User: The target is a BON domain-containing protein from Sulfurovum: MGMVTGLCLHGCSDNRSVYRSVAKAGSASDIQDKLFTTQALRDMDIKVDTQNGKNILWGTVHTQKQKFLAGSVARSVEGSGIVVNRLVVE

The starting design is a 91-residue minibinder: SASAELEKAEDDLVKNIKDPDAFDELADKILNVLKAMKRSGGDSGSISELIDRIYDYLLEQIDERVDNPAERARLKKKAKGMREFWKDMLQ

Folding the sequences together gives this model.
């Protein structure tokens, strides 16, 4: 693996296959817990669902600020991977 | 540097104005850069002015890039919420 072979990639593995951050097992539950313990969000109806390695937030909040906060809290969870924010502001 | 990182994130935000997932991630990234700037001795007034400058720029870009009036209104409401979010987190 040394860095002595900067061109040793053969060009084979490098740019054809892009790995996405995949949500870790149990991360949806960890996100749900953190959202529930976040004071501004605890009374909101927010659900977390993992699909195709992404954690999806859905449900309702009252303001756009709360929607941003929910996304930010979810992304702060270790292993959350890609967070897709589908909350509806009502 | 925090300033250079902020400029790039602002440009990326505008570039992704119609991509809700990328936009949300970039809004969070900008928050983290602003937090670092505040931690490095930026006063609250300067950070608040910077937030408002980014917000005003985004409103201009929404007007320039988005033709559909309903979509413009929706995105401006989102931008306002983003401004409020940043200010709350950096108070």
């Amino acid at each position: 693996m040394g860095m002595v072979t900067g061109l040793c990639l053969h060009g084979c593995s490098d740019n054809r296959s892009v790995y996405r951050s995949v949500a870790k097992a149990g991360s949806a539950s960890d996100i749900q817990d953190k959202l529930f313990t976040t004071q501004a969000l605890r009374d909101m109806d927010i659900k977390v669902d993992t699909q195709n390695g992404k954690n999806i937030l859905w449900g309702t909040v009252h303001t756009q600020k709360q929607k941003f906060l929910a996304g930010s809290v979810a992304r702060s969870v270790e292993g959350s991977g890609i967070v897709v924010n589908r909350l509806v502001v009502e | 540097s925090a300033s250079a990182e902020l400029e790039k994130a602002e440009d990326d935000l505008v570039k992704n104005i119609k991509d809700p997932d990328a936009f949300d991630e970039l809004a969070d990234k900008i928050l983290n850069v602003l937090k670092a700037m505040k931690r490095s001795g930026g006063d609250s007034g300067s950070i608040s002015e910077l937030i408002d400058r980014i917000y005003d720029y985004l409103l201009e870009q929404i007007d320039e890039r988005v033709d559909n009036p309903a979509e413009r209104a929706r995105l401006k409401k989102k931008a306002k919420g983003m401004r409020e979010f940043w200010k709350d987190m950096l108070q």

How does it sit?

Model: All structures and binding outcomes here come from computation, not measurement. Binder helices 2 and 4 lie against a target helix. The binder's F23, A27, M82 and F85 gather around target F68. Binder D28 hydrogen-bonds to target S72, while binder D21 and D88 form salt bridges with target R86 and K65, respectively. This design is the first template, the best so far, on which each substitution is made.

User: What does F85M do? Binder F85, in helix 4, packs against target K65, F68, L69 and S72.

Model: Predicted binding is reduced, and the variant has no reliable pose. Flexible methionine probably cannot cover this patch as a broad, flat ring does.

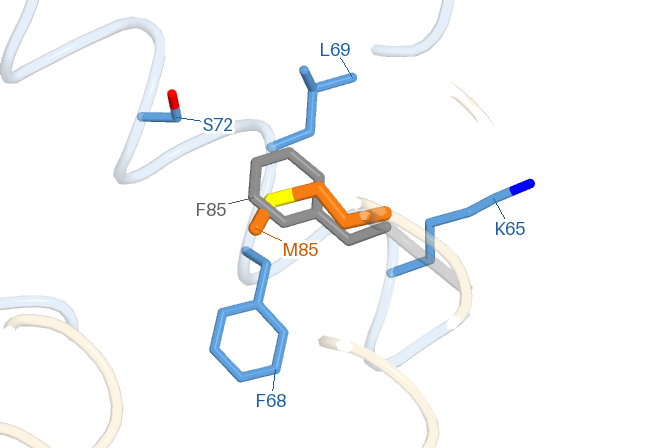
F85M overlaid on the template's pose near target K65, F68, L69 and S72, with the old side chain gray, the new one orange and target residues blue. The close-ups each come from a single predicted structure, whose polar contacts are dashed; only those that persist from model to model count as bonds in the text.

User: And D28F, in helix 2? The aspartate rests against target S72 and hydrogen-bonds to it.

Model: This is a poorer predicted binder, with no dependable placement. Phenylalanine cannot make that hydrogen bond, which may be the cost.

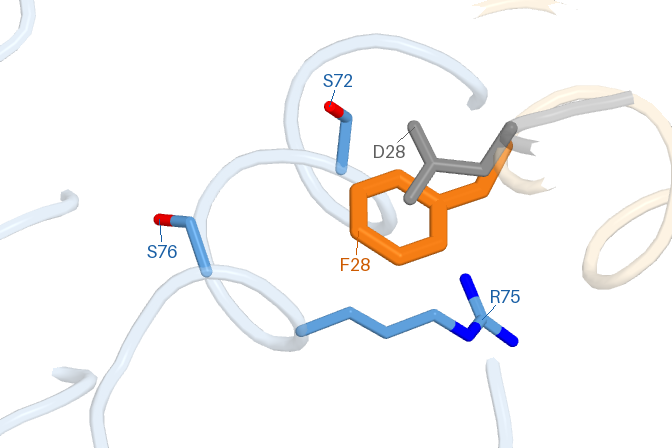
D28F with target S72, R75 and S76.

User: What if F85I replaces the ring lying on target K65, F68, L69 and S72?

Model: Predicted binding is reduced, and the pose is uncertain. Isoleucine is hydrophobic too, but shorter and branched near the backbone, so shape seems to matter.

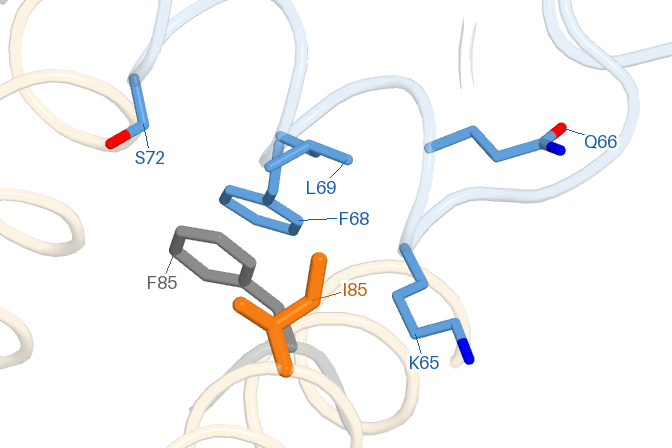
F85I overlaid on the template's pose near target K65, Q66, F68, L69 and S72.

User: Next is K77S, in helix 4, where the lysine only grazes target Q64.

Model: The variant is a better predicted binder and becomes the template. Serine also just grazes Q64, so the contacts do not explain the gain. Removing a positive charge near the target's lysines might help.

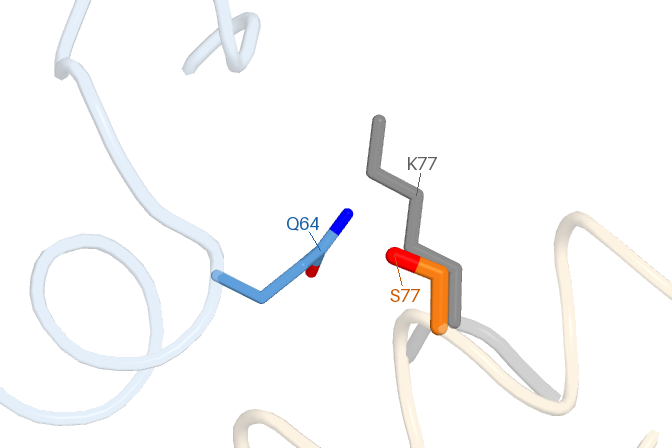
K77S with target Q64.

User: How does F85M fare on this template? F85 still covers target K65, F68, L69 and S72.

Model: Predicted binding is greatly reduced, again without a trustworthy pose. The serine at binder position 77 apparently does not make the ring dispensable.

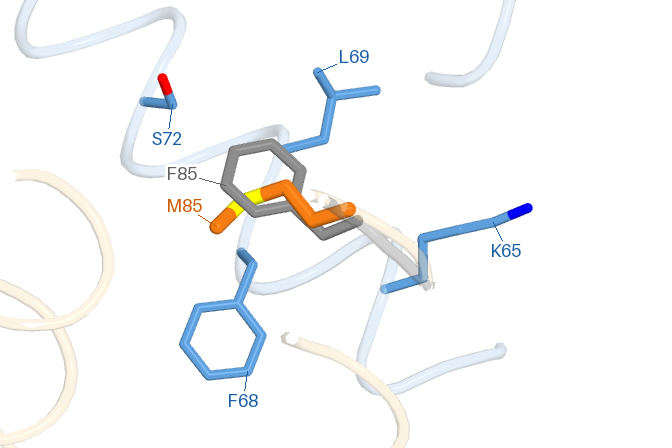
F85M overlaid on the template's pose near target K65, F68, L69 and S72.

User: What about G81T? This helix 4 glycine makes only faint contact with target Q64, K65 and F68.

Model: It gives a poorer predicted binder. Threonine packs against Q64 and F68, but the binder shifts: its F23 and A27 leave F68, and its E84 leaves target K65. Having no side chain here probably lets the helices sit close.

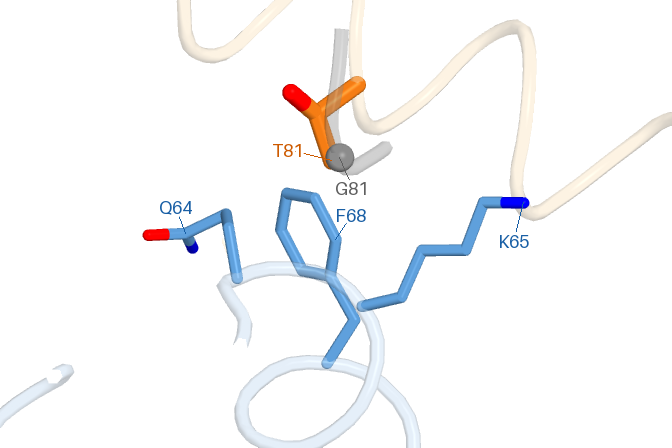
G81T with target Q64, K65 and F68.

User: F23G removes a helix 2 ring that leans on target F68. What happens?

Model: Predicted binding is essentially unchanged, and the template stays. Glycine hardly reaches F68, but binder D24 gains a salt bridge with target R75 and packs against target N85, hydrogen-bonding to it. These contacts may offset the loss.

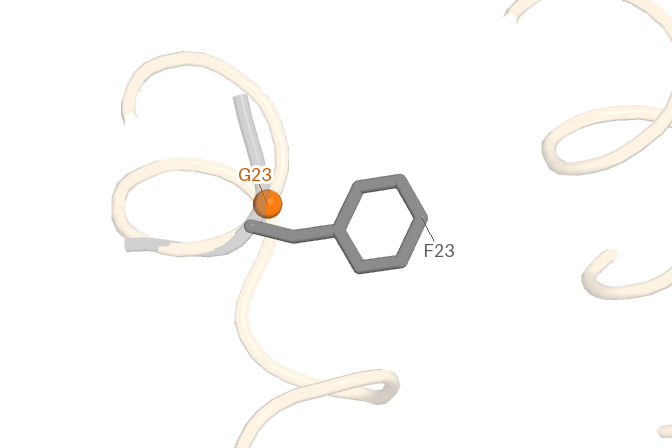
F23G, with the earlier binder overlaid on the variant's pose.

User: And P20E? This helix 2 proline has no consistent contact with the target.

Model: Predicted binding is improved, so P20E joins K77S in the template. The glutamate forms a salt bridge with target K67, a plausible source of the gain on this positively charged face.

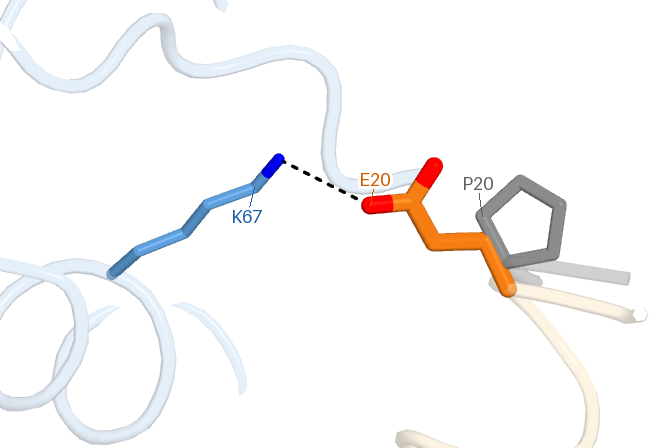
P20E with target K67.

User: The next step is G81R, at the glycine that skims target Q64, K65 and F68.

Model: The result is a much poorer predicted binder. Arginine packs against Q64, and in the shifted pose binder M89 reaches target L69. However, binder E20 loses its bridge to K67, and F23 and A27 come off F68. As with threonine, added bulk seems to displace helix 2, and the positive charge may compound the problem.

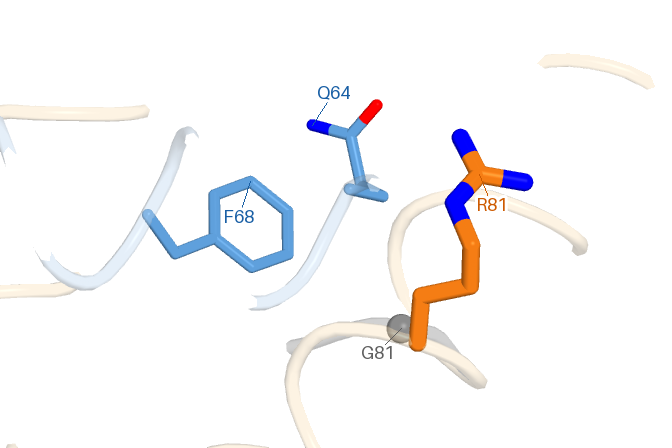
G81R near target Q64 and F68, with the earlier binder overlaid on the variant's pose.

User: Can leucine, in F85L, take over the ring's contacts with target K65, F68, L69 and S72?

Model: Predicted binding is sharply reduced, and no clear pose emerges. Methionine, isoleucine and leucine all fall short, suggesting that this patch needs the size and flatness of an aromatic ring.

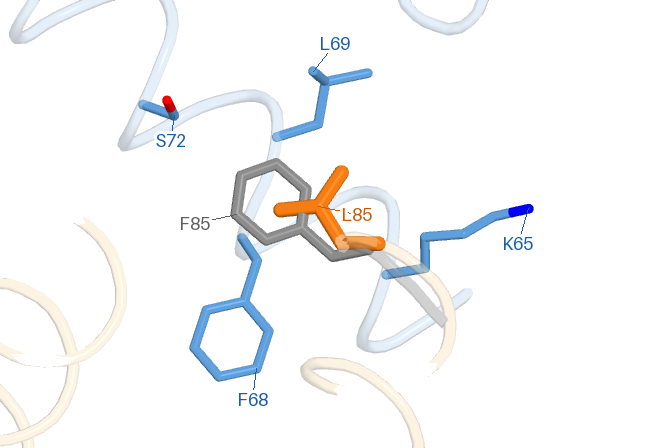
F85L overlaid on the template's pose near target K65, F68, L69 and S72.

User: What does E84K do? The helix 4 glutamate lies against target K65.

Model: It makes a far poorer predicted binder, whose placement is uncertain. A lysine here would probably repel K65, whereas glutamate complements its charge.

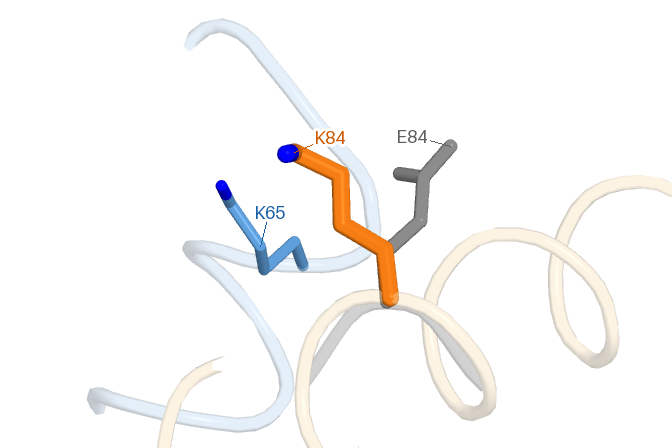
E84K overlaid on the template's pose near target K65.

User: F23Y adds a hydroxyl to the ring that packs against target F68. How does that go?

Model: Predicted binding is greatly reduced. Tyrosine scarcely meets F68. Binder D24 replaces E20 as the partner of target K67, and binder K78 settles against Q64, close to the like-charged K67. The template's bridge from binder D28 to target R75 disappears, as does E84's contact with K65. Since glycine is tolerated here, the likely trouble is accommodating the larger, more polar ring.

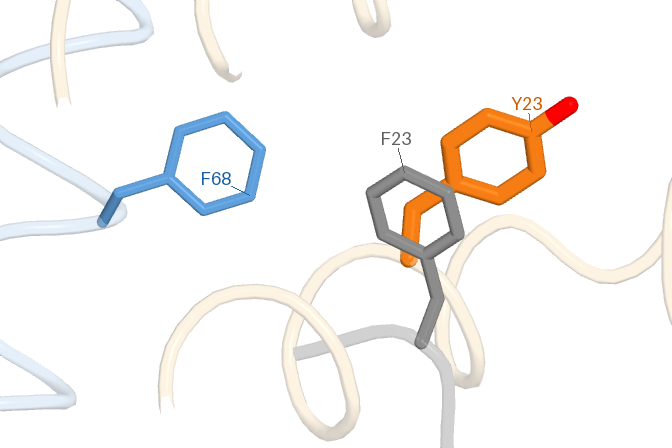
F23Y with target F68.

User: And K78M? In the template, this helix 4 lysine packs against target F68.

Model: This is a better predicted binder, and the substitution is carried forward. The pose shifts and methionine packs against target Q64. Binder D24 now bridges to target R75 and both packs against and hydrogen-bonds to N85. Binder F23 leaves F68, E84 leaves K65, and D28 loses its R75 bridge. Methionine likely helps by keeping a long packing surface without a positive charge near target K67.

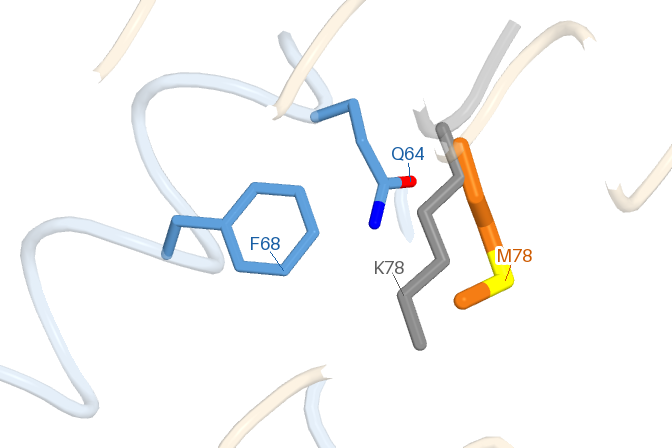
K78M with target Q64 and F68.

User: What about E25I, in helix 2? The glutamate now only brushes target R75.

Model: Predicted binding is much reduced, with no credible pose. So light a contact does not explain the drop. The negative charge may matter at a distance, or isoleucine may suit this helix position less well.

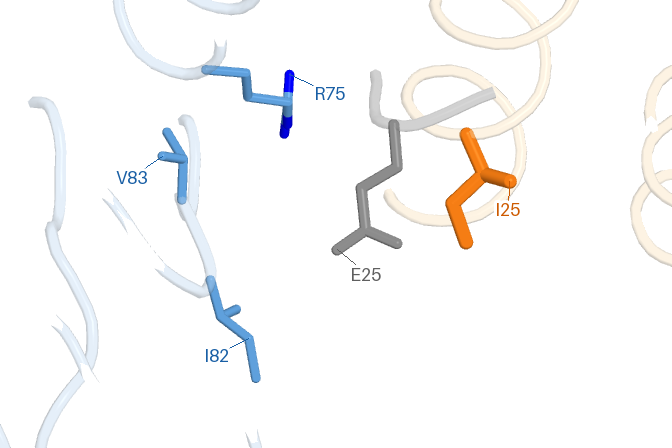
E25I overlaid on the template's pose near target R75, I82 and V83.

User: Then comes D28H. The aspartate hydrogen-bonds to target S72 and packs against S72 and R75.

Model: Predicted binding is improved, and H28 enters the template. Histidine hydrogen-bonds to both the side chain and backbone of S72, and its packing extends to target S76. The pose shifts, returning binder E84 to target K65. Unlike phenylalanine, histidine offers a ring that can hydrogen-bond, which probably suits this polar site.

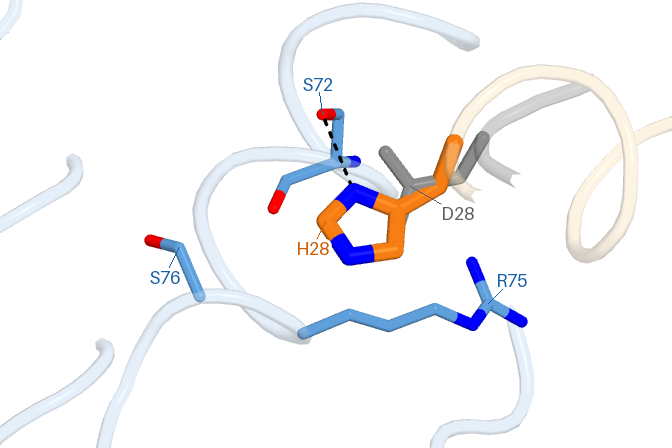
D28H with target S72, R75 and S76.

User: And E5R, in helix 1, where the glutamate has no lasting target contact?

Model: The variant is a poorer predicted binder. The pose moves, yet arginine finds no steady partner either, so direct contacts offer no explanation. A less negative binder may be less attracted to this basic site.

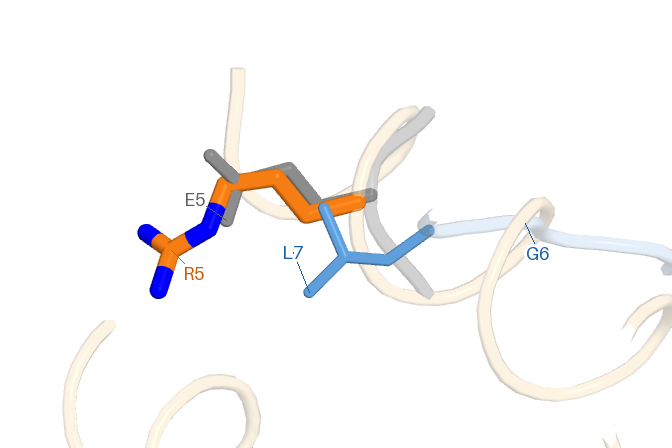
E5R near target G6 and L7, with the earlier binder overlaid on the variant's pose.

User: Which design comes out best overall?

Model: The one carrying P20E, D28H, K77S and K78M: SASAELEKAEDDLVKNIKDEDAFDELAHKILNVLKAMKRSGGDSGSISELIDRIYDYLLEQIDERVDNPAERARLKSMAKGMREFWKDMLQ

It is a far better predicted binder than the starting design, and its interface is modelled with confidence.

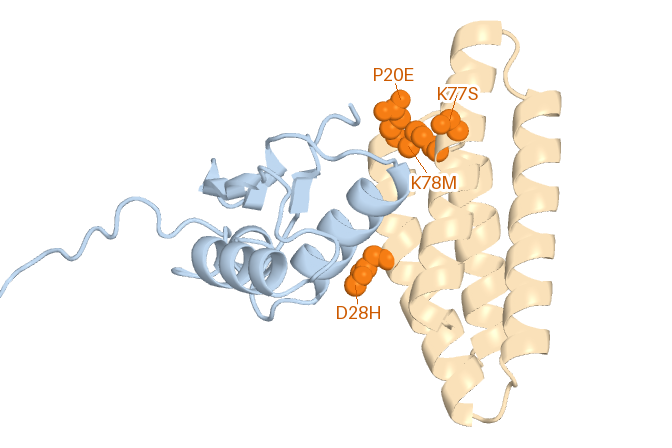
The final complex, with the target pale blue, the binder pale orange and the side chains that differ from the start as orange spheres.

User: So what does this target want from a binder?

Model: The predictions favor a hydrophobic center with a polar, largely acidic rim. At the center, binder F85 covers target F68, L69 and S72, and no replacement tried matches its ring. Binder A27 and M82 also pack against F68, and M89 against L69. Glycine at binder position 81 appears to leave room for this fit, while uncharged M78 lies against target Q64.

At the rim, binder position 28 does best with histidine, which both packs and hydrogen-bonds at target S72. Binder D21 pairs with target R86, D24 with R75 and N85, and E84 and D88 sit against K65. The predictions also favor keeping binder E25, S77 and E20, although E20's bridge to target K67 is not among the final contacts.

They argue against aliphatic side chains at binder position 85, added bulk at 81, tyrosine at 23, phenylalanine at 28 and isoleucine at 25. Added positive charge also looks best avoided, since every substitution introducing lysine or arginine reduces predicted binding.